The target was the DUF3168 domain-containing protein from Escherichia coli.

Target sequence: MVSDTASDVLDGQAESRITVQIDVWATVPDDADNIREQALDAVRKLAPSVISKTQGYDPDSRLSRATLEFQVIA

Starting minibinder sequence: SAEEELRKLLEELLKGEDVEFGIYMGPPPKKYQSRVRGEPLALIVLEFKSEGEGKVYELALGVDATSLEEAKKLVRALVKAAKLIKEIFAN

Co-folded model of the target and the binder:
Amino acid sequence: MVSDTASDVLDGQAESRITVQIDVWATVPDDADNIREQALDAVRKLAPSVISKTQGYDPDSRLSRATLEFQVIA
Amino acid sequence: SAEEELRKLLEELLKGEDVEFGIYMGPPPKKYQSRVRGEPLALIVLEFKSEGEGKVYELALGVDATSLEEAKKLVRALVKAAKLIKEIFAN
């Protein structure tokens, strides 16, 4: 007989998914991209999921923008 | 207040770190308006800036929260992420 304990799945209160958004602004687009990839490498220890990468340009500041968005379990 | 509790937690977690932060309980600065989805209780942003030798780099980590308890969880996760990537600006 299998143990009377609950299944291996913990109740839903144990899992909270949070979305983190990281923005990098730099004067050169390649720099923004490179720093964003470095940021992704650094946060891999948090086991990120649903990873999204976007790019843009902010005309007010004249900076290139690279964005990293991901989810982690809190 | 909720803002005071979050500020105290951030100050404790970031003690000794060269990291600026913002807590926005109302309309966020124009720079961060695209981050807000719906009507969150708070937007929390950590900022790292590096200037010098004709280069400007800015990195901002942000989360938005719908309750104080969610915000406290997010702050701890956000600070952990920030500490992992802070060395990008460590020269």

All structures and effects on binding were computed predictions, not measurements.

## Design 1: Position 85

Binder isoleucine 85, in helix 3, was mutated to tryptophan. Predicted binding strength was lower than for the starting sequence, which remained the baseline. Ile85 had rested against Ala39 on a target helix, whereas the mutant could not be placed reliably. The broad indole ring may have fitted poorly between the two helices.

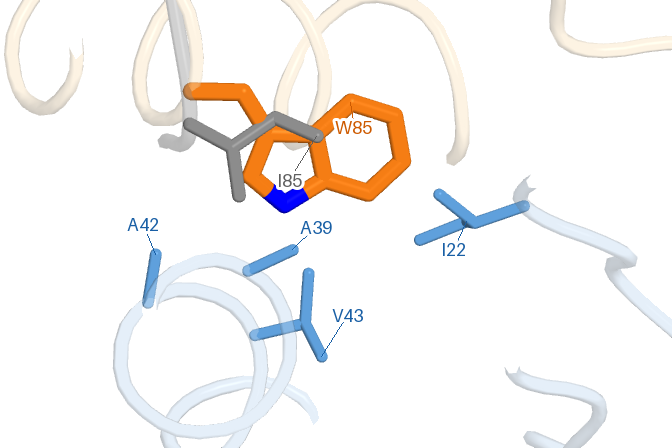
Isoleucine 85 (gray) to tryptophan (orange), overlaid on the baseline pose, with target Ile22, Ala39, Ala42 and Val43 in blue. The close-ups each come from a single predicted structure, whose polar contacts are dashed; the text follows the consensus of the predictions, so the two can differ.

## Design 2: Position 50

With serine 50 mutated to valine in binder strand 2, predicted affinity improved greatly. Ser50 had made no lasting target contact, and Val50 only grazed target Ile35. Elsewhere, binder Ile88 moved from target Gln38 to Ala42, and binder Phe89 met Gln38. Valine favors β-strands, so it may have acted mainly by steadying the binder's sheet. This design became the baseline.

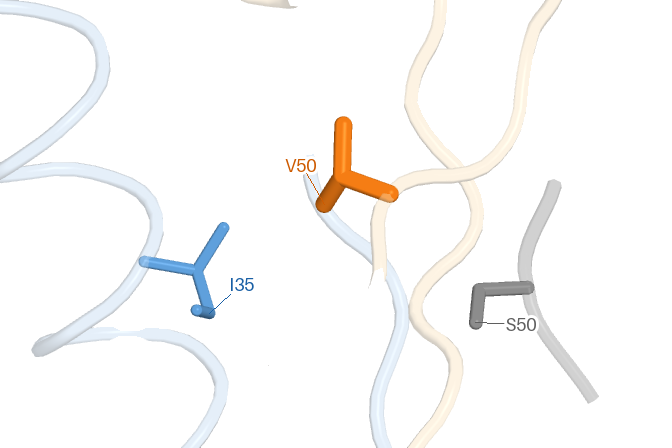
Serine 50 to valine beside target Ile35, with the previous binder overlaid on the new pose.

## Design 3: Position 61

Mutating leucine 61 to lysine, in strand 3, was predicted to make the binder hold the target far less well. Leu61 had lain against target Ile22, and no dependable arrangement emerged with lysine. Burying a charge beside a hydrophobic side chain is costly, which probably explained the loss. Leucine was kept.

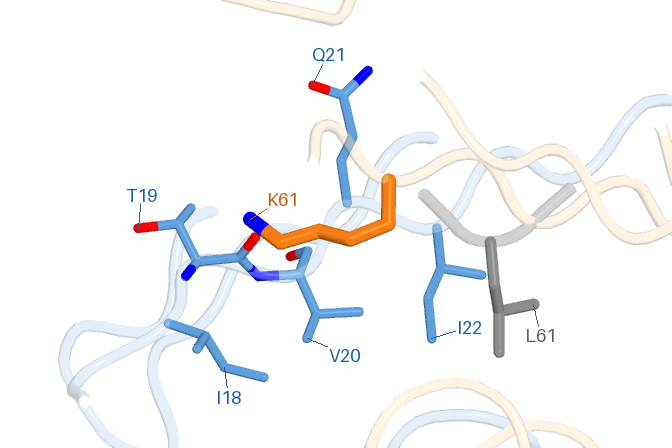
Leucine 61 to lysine, overlaid on the baseline pose, with target Ile18 through Ile22.

## Design 4: Position 59

Leucine 59 to alanine, also in binder strand 3, amounted to a large downgrade in modelled binding. Leu59 had contacted target Val24, but the mutant's position on the target was uncertain. Cutting the side chain back to a methyl group probably left a cavity in the hydrophobic packing. The baseline stood.

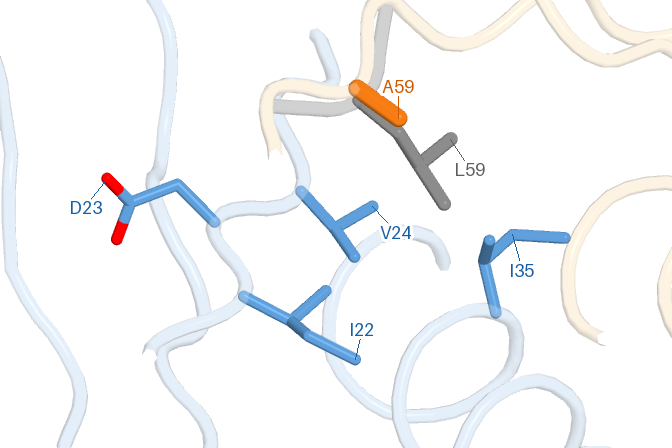
Leucine 59 to alanine, overlaid on the baseline pose, with target Ile22, Asp23, Val24 and Ile35.

## Design 5: Position 85

Once binder isoleucine 85 was mutated to methionine, the predicted interaction weakened sharply. In this baseline, Ile85 nestled among target Ala39, Ala42 and Val43. Met85 kept Val43 but left both alanines and reached target Ile22. Together with the tryptophan result, this suggested that the site needed a compact, branched shape as well as hydrophobicity. Isoleucine stayed.

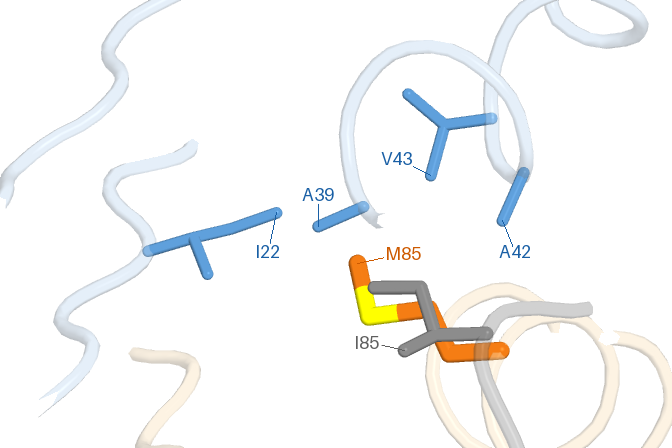
Isoleucine 85 to methionine, with target Ile22, Ala39, Ala42 and Val43.

## Design 6: Position 52

For the glycine 52 to histidine mutant, in binder strand 2, computed binding strength was higher than for the baseline. Gly52 had no consistent partner, whereas His52 leaned on target Ile35 and hydrogen-bonded to target Gln38. A flat ring bearing polar nitrogens seemed well suited to this partly hydrophobic, partly polar stretch of helix. The mutation was carried forward.

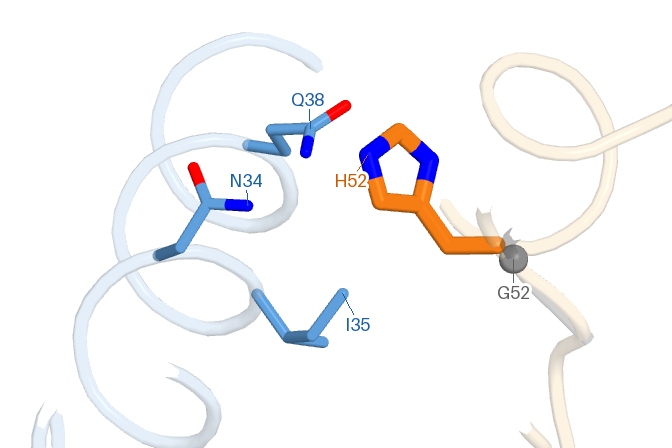
Glycine 52 to histidine, with target Asn34, Ile35 and Gln38.

## Design 7: Position 35

With arginine 35 mutated to methionine in binder helix 2, predicted affinity was retained. Both side chains lay against target Gln21, suggesting that a long, flexible chain sufficed without the charge. Binder Ser34 gained a hydrogen bond to Gln21, while other contacts lapsed, including that of binder Ala60 with target Trp25. The baseline was unchanged.

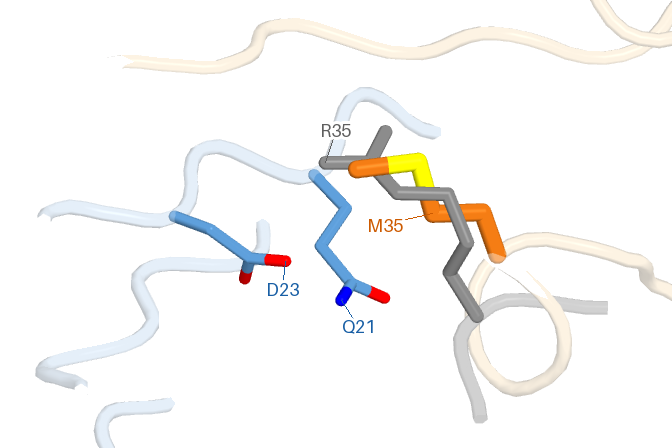
Arginine 35 to methionine, with target Gln21 and Asp23.

## Design 8: Position 58

Mutating glutamate 58 to leucine, in binder strand 3, made no appreciable difference to predicted binding. Both residues formed a backbone hydrogen bond with target Trp25, pairing the binder's strand with the target's. Leucine also packed against Trp25, but the main chain appeared to matter more than the side chain. Glutamate was kept.

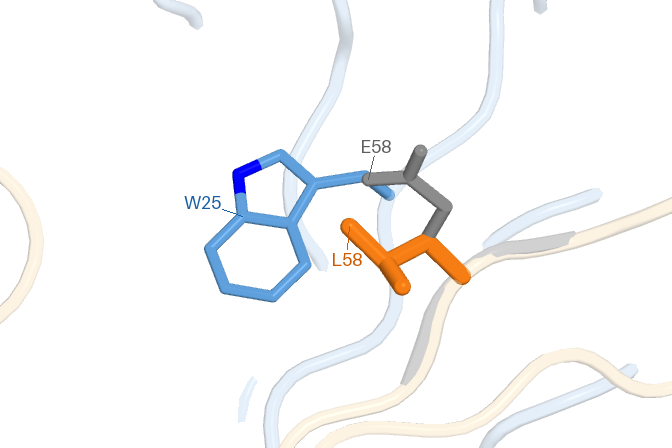
Glutamate 58 to leucine beside target Trp25.

## Design 9: Positions 50, 55 and 80

Valine 50 to isoleucine, lysine 55 to arginine and lysine 80 to tyrosine were together neutral for modelled binding. Binder Ile50 met target Ile35 more fully than valine had. In the binder's strand 3, Arg55 preserved the salt bridge to target Asp31, and in its helix 3, Tyr80 took over the contact with target Leu46. Each replacement seemed largely to repeat its predecessor's job, and none was adopted.

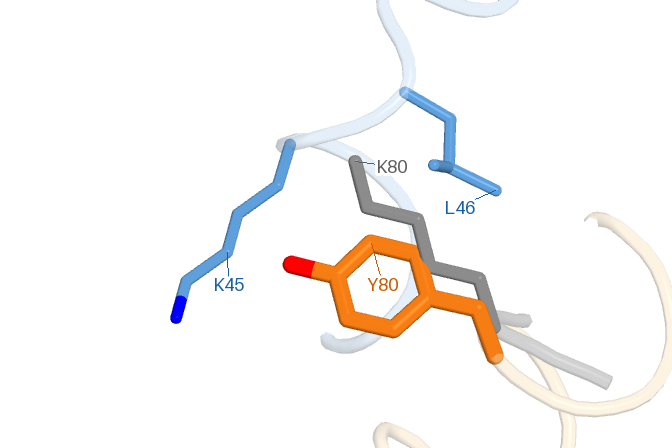
Lysine 80 to tyrosine, with target Lys45 and Leu46.

## Design 10: Position 81

Once alanine 81 in binder helix 3 was mutated to lysine, the predicted interaction weakened. Ala81 had just brushed target Val43 and Leu46. The mutant docked differently, with Lys81 against target Ile18 and Val72 and hydrogen-bonded to the backbone of target Ile73. The original arrangement probably lacked room for a long, charged side chain. Alanine stayed.

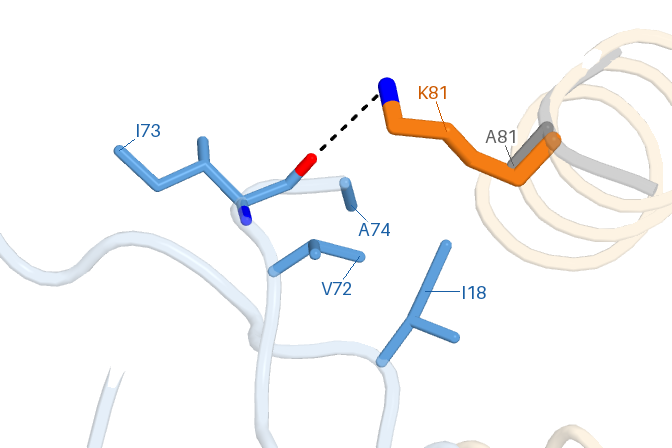
Alanine 81 to lysine, with target Ile18, Val72, Ile73 and Ala74, and the previous binder overlaid on the new pose.

## Design 11: Position 74

For the leucine 74 to alanine mutant, in binder helix 3, predicted binding strength exceeded the baseline's. Alanine preserved leucine's contact with target Ile18. Binder Glu70 gained a hydrogen bond to target Ser16, while binder Lys31 lost one to target Arg65. The smaller residue may have let the helix settle more comfortably against the target strand. This design became the baseline.

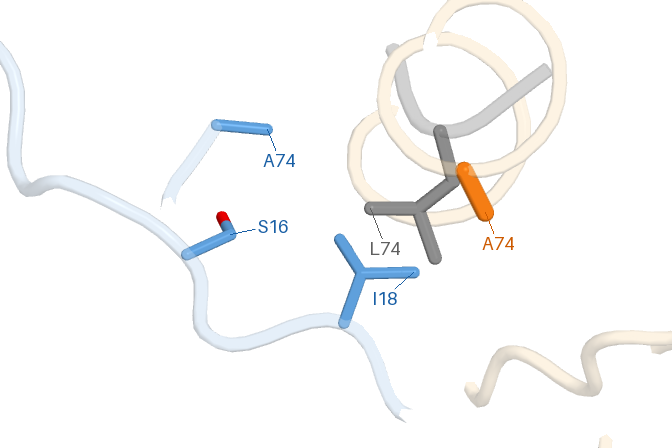
Leucine 74 to alanine, with the target's Ser16, Ile18 and Ala74.

## Design 12: Position 37

With arginine 37 mutated to lysine in a binder loop, computed affinity held steady. Either residue formed a salt bridge with target Glu69, so either cation apparently served. Binder Arg35 also came near the similarly charged target Arg65, without an evident net cost. Arg37 was kept.

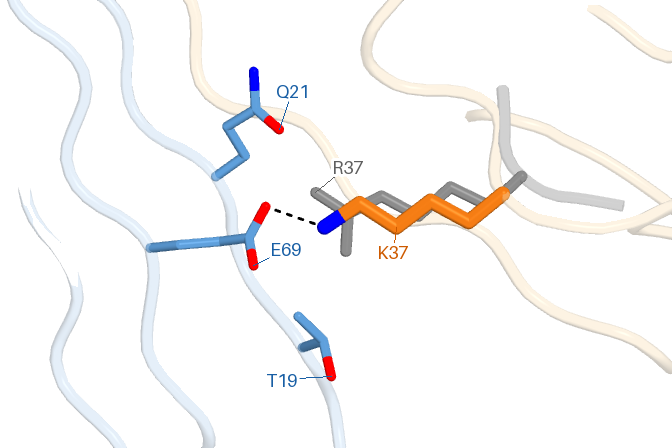
Arginine 37 to lysine, with target Thr19, Gln21 and Glu69.

## Design 13: Positions 35, 63 and 88

Mutating arginine 35 to methionine, valine 63 to alanine and isoleucine 88 to arginine was predicted to make the binder hold the target better. Binder Met35 stayed against target Gln21 but gave up arginine's hydrogen bond there and its salt bridge to target Asp23. In binder strand 3, Val63 had packed against target Ile18 and Val20, whereas Ala63 only skimmed Ile18 and Thr19. In binder helix 3, Arg88 kept the contact with target Ala42 and added a salt bridge to Asp41, while binder Leu78 reached target Val20.

No single mutation could be credited, although Met35 alone had been neutral on an earlier baseline. All three were carried forward.

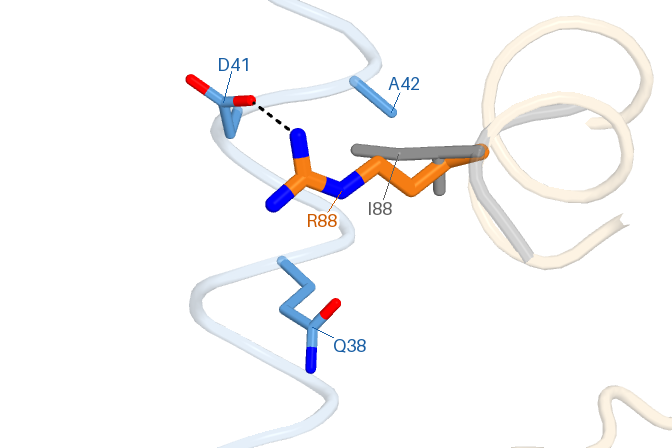
Isoleucine 88 to arginine, with target Gln38, Asp41 and Ala42.

## Design 14: Position 58

Binder glutamate 58 to proline counted as a neutral mutation for predicted binding. Proline often disrupts strands, yet here it kept the backbone hydrogen bond with target Trp25 and rested against that residue. Because proline lacks an amide hydrogen, the bond presumably used its carbonyl oxygen. The baseline stood.

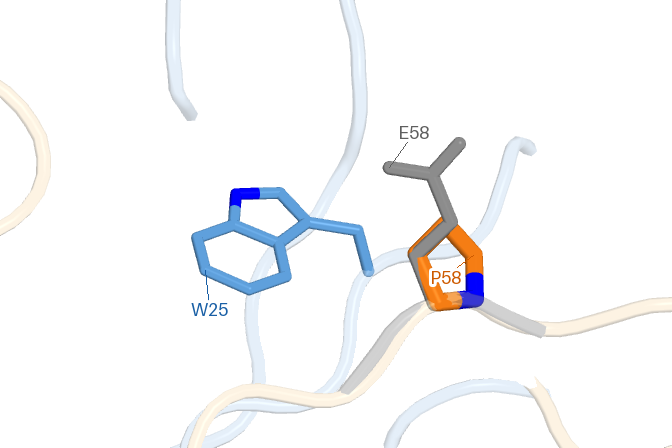
Glutamate 58 to proline beside target Trp25.

## Design 15: Positions 69, 73 and 89

Once glutamate 69 to alanine, lysine 73 to leucine and phenylalanine 89 to leucine were introduced into binder helix 3, the modelled interaction persisted at about the same strength. Binder position 69 had no stable partner in either form. Binder Leu73 lost lysine's hydrogen bond to target Ser16 but still touched target Ala74. Binder Leu89 covered target Ile35 and Gln38 as phenylalanine had. Preserved packing may have been enough, and the baseline was unchanged.

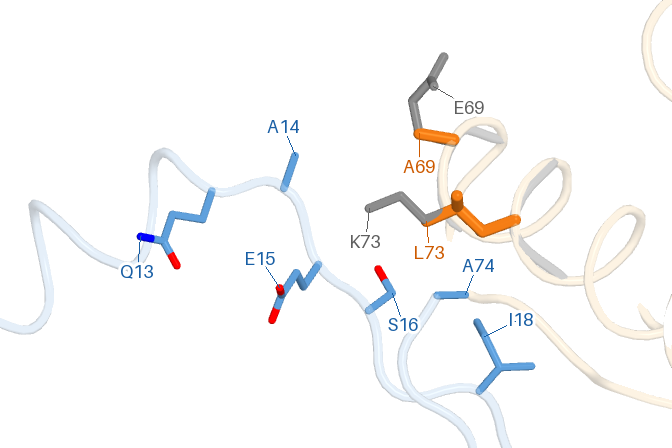
Lysine 73 to leucine and glutamate 69 to alanine, with target Gln13 through Ser16, Ile18 and Ala74.

## Design 16: Position 50

For the binder's valine 50 to leucine mutant, predicted binding strength was level with the baseline. Both residues made only glancing contact with target Ile35. Since leucine lacks valine's β-branching, their shared hydrophobicity seemed a likelier source of the advantage over serine than strand preference alone. Valine stayed.

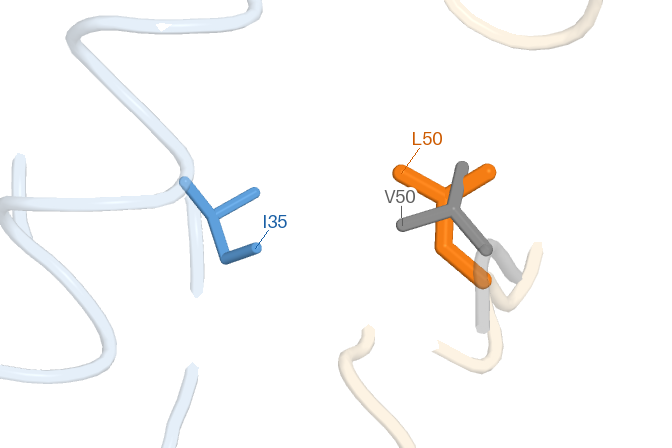
Valine 50 to leucine beside target Ile35.

## Design 17: Positions 34, 61 and 84

With serine 34 mutated to aspartate, leucine 61 to alanine and leucine 84 to methionine, predicted affinity was maintained. In binder helix 2, Asp34 kept the hydrogen bond to target Gln21 and gained a salt bridge to target Arg65, but approached the negative target Asp23. Binder Ala61 scarcely reached target Ile22, and binder Met84 held target Leu46 while losing Lys45. Gains and losses may have cancelled, and the set was not adopted.

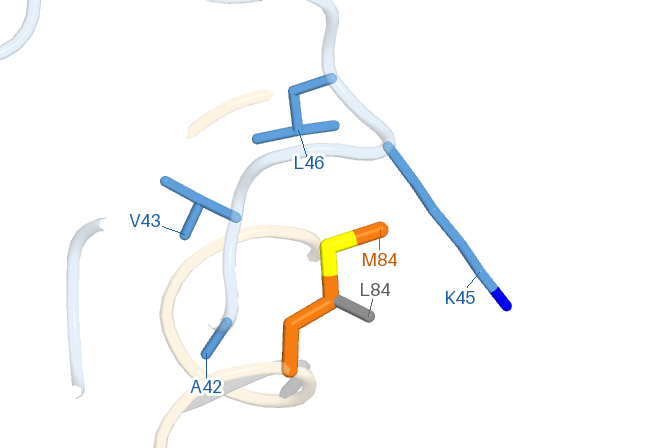
Leucine 84 to methionine, with target Ala42, Val43, Lys45 and Leu46.

## Design 18: Position 88

Mutating binder arginine 88 to asparagine left predicted binding essentially unaltered. Asn88 still lay against target Ala42 but lost both the packing and the salt bridge with target Asp41. The bridge therefore appeared dispensable, and was unlikely by itself to explain the gain in Design 13. Arginine was kept.

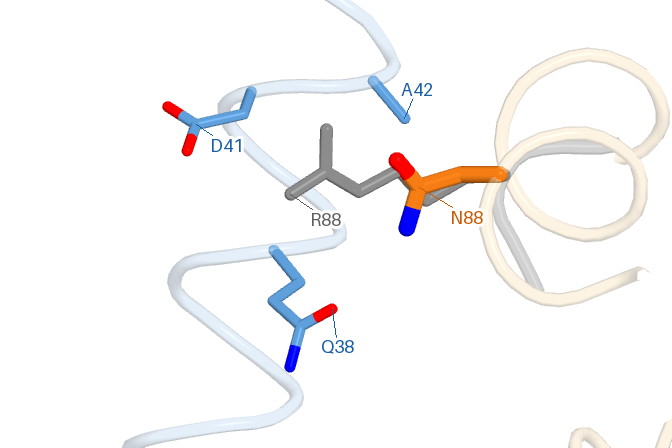
Arginine 88 to asparagine, with target Gln38, Asp41 and Ala42.

## Design 19: Positions 37, 61 and 63

Arginine 37 to asparagine, leucine 61 to phenylalanine and alanine 63 to methionine together were a severe downgrade to predicted binding. Binder Asn37 lost arginine's contact with target Thr19 and its salt bridge to target Glu69. Binder Phe61 still met target Ile22, and binder Met63 pressed against target Ile18 and Val20. The lost charge pair, crowding along the paired strands, or both could have been responsible. The baseline stood.

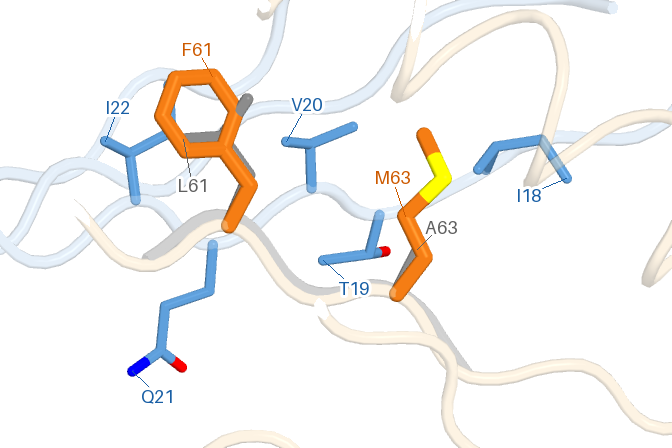
Alanine 63 to methionine and leucine 61 to phenylalanine, with target Ile18 through Ile22.

## The resulting binder

Design 13 ranked best overall, with predicted binding far above that of the starting sequence. It carried Met35, Val50, His52, Ala63, Ala74 and Arg88.

Final sequence: SAEEELRKLLEELLKGEDVEFGIYMGPPPKKYQSMVRGEPLALIVLEFKVEHEGKVYELALGADATSLEEAKKAVRALVKAAKLIKERFAN

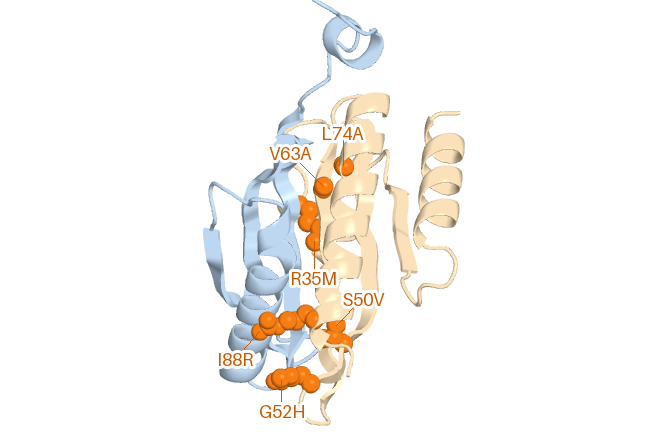
The whole final complex, with the target pale blue, the binder pale orange and side chains that differ from the start as orange spheres.

The predictions favored a binder strand whose backbone at positions 58, 60 and 62 paired with target Trp25, Asp23 and Gln21. Beside it, binder Tyr57, Leu59 and Leu61 supplied hydrophobic packing against target Ile35, Val24 and Ile22. Facing the target helix, the preferred binder residues were an aliphatic side chain at 50, histidine at 52, alanine at 81 and isoleucine at 85. Near target Ile18, alanine was favored at binder position 74 and accepted in combination at 63.

Positive side chains at binder positions 37 and 55 complemented target Glu69 and Asp31, although neither charge was removed in isolation. Binder positions 35, 58 and 88 tolerated quite different chemistry. The predictions argued against lysine at binder position 61 or 81, alanine at 59, tryptophan or methionine at 85, and enlarging 61 and 63 while removing the charge at 37.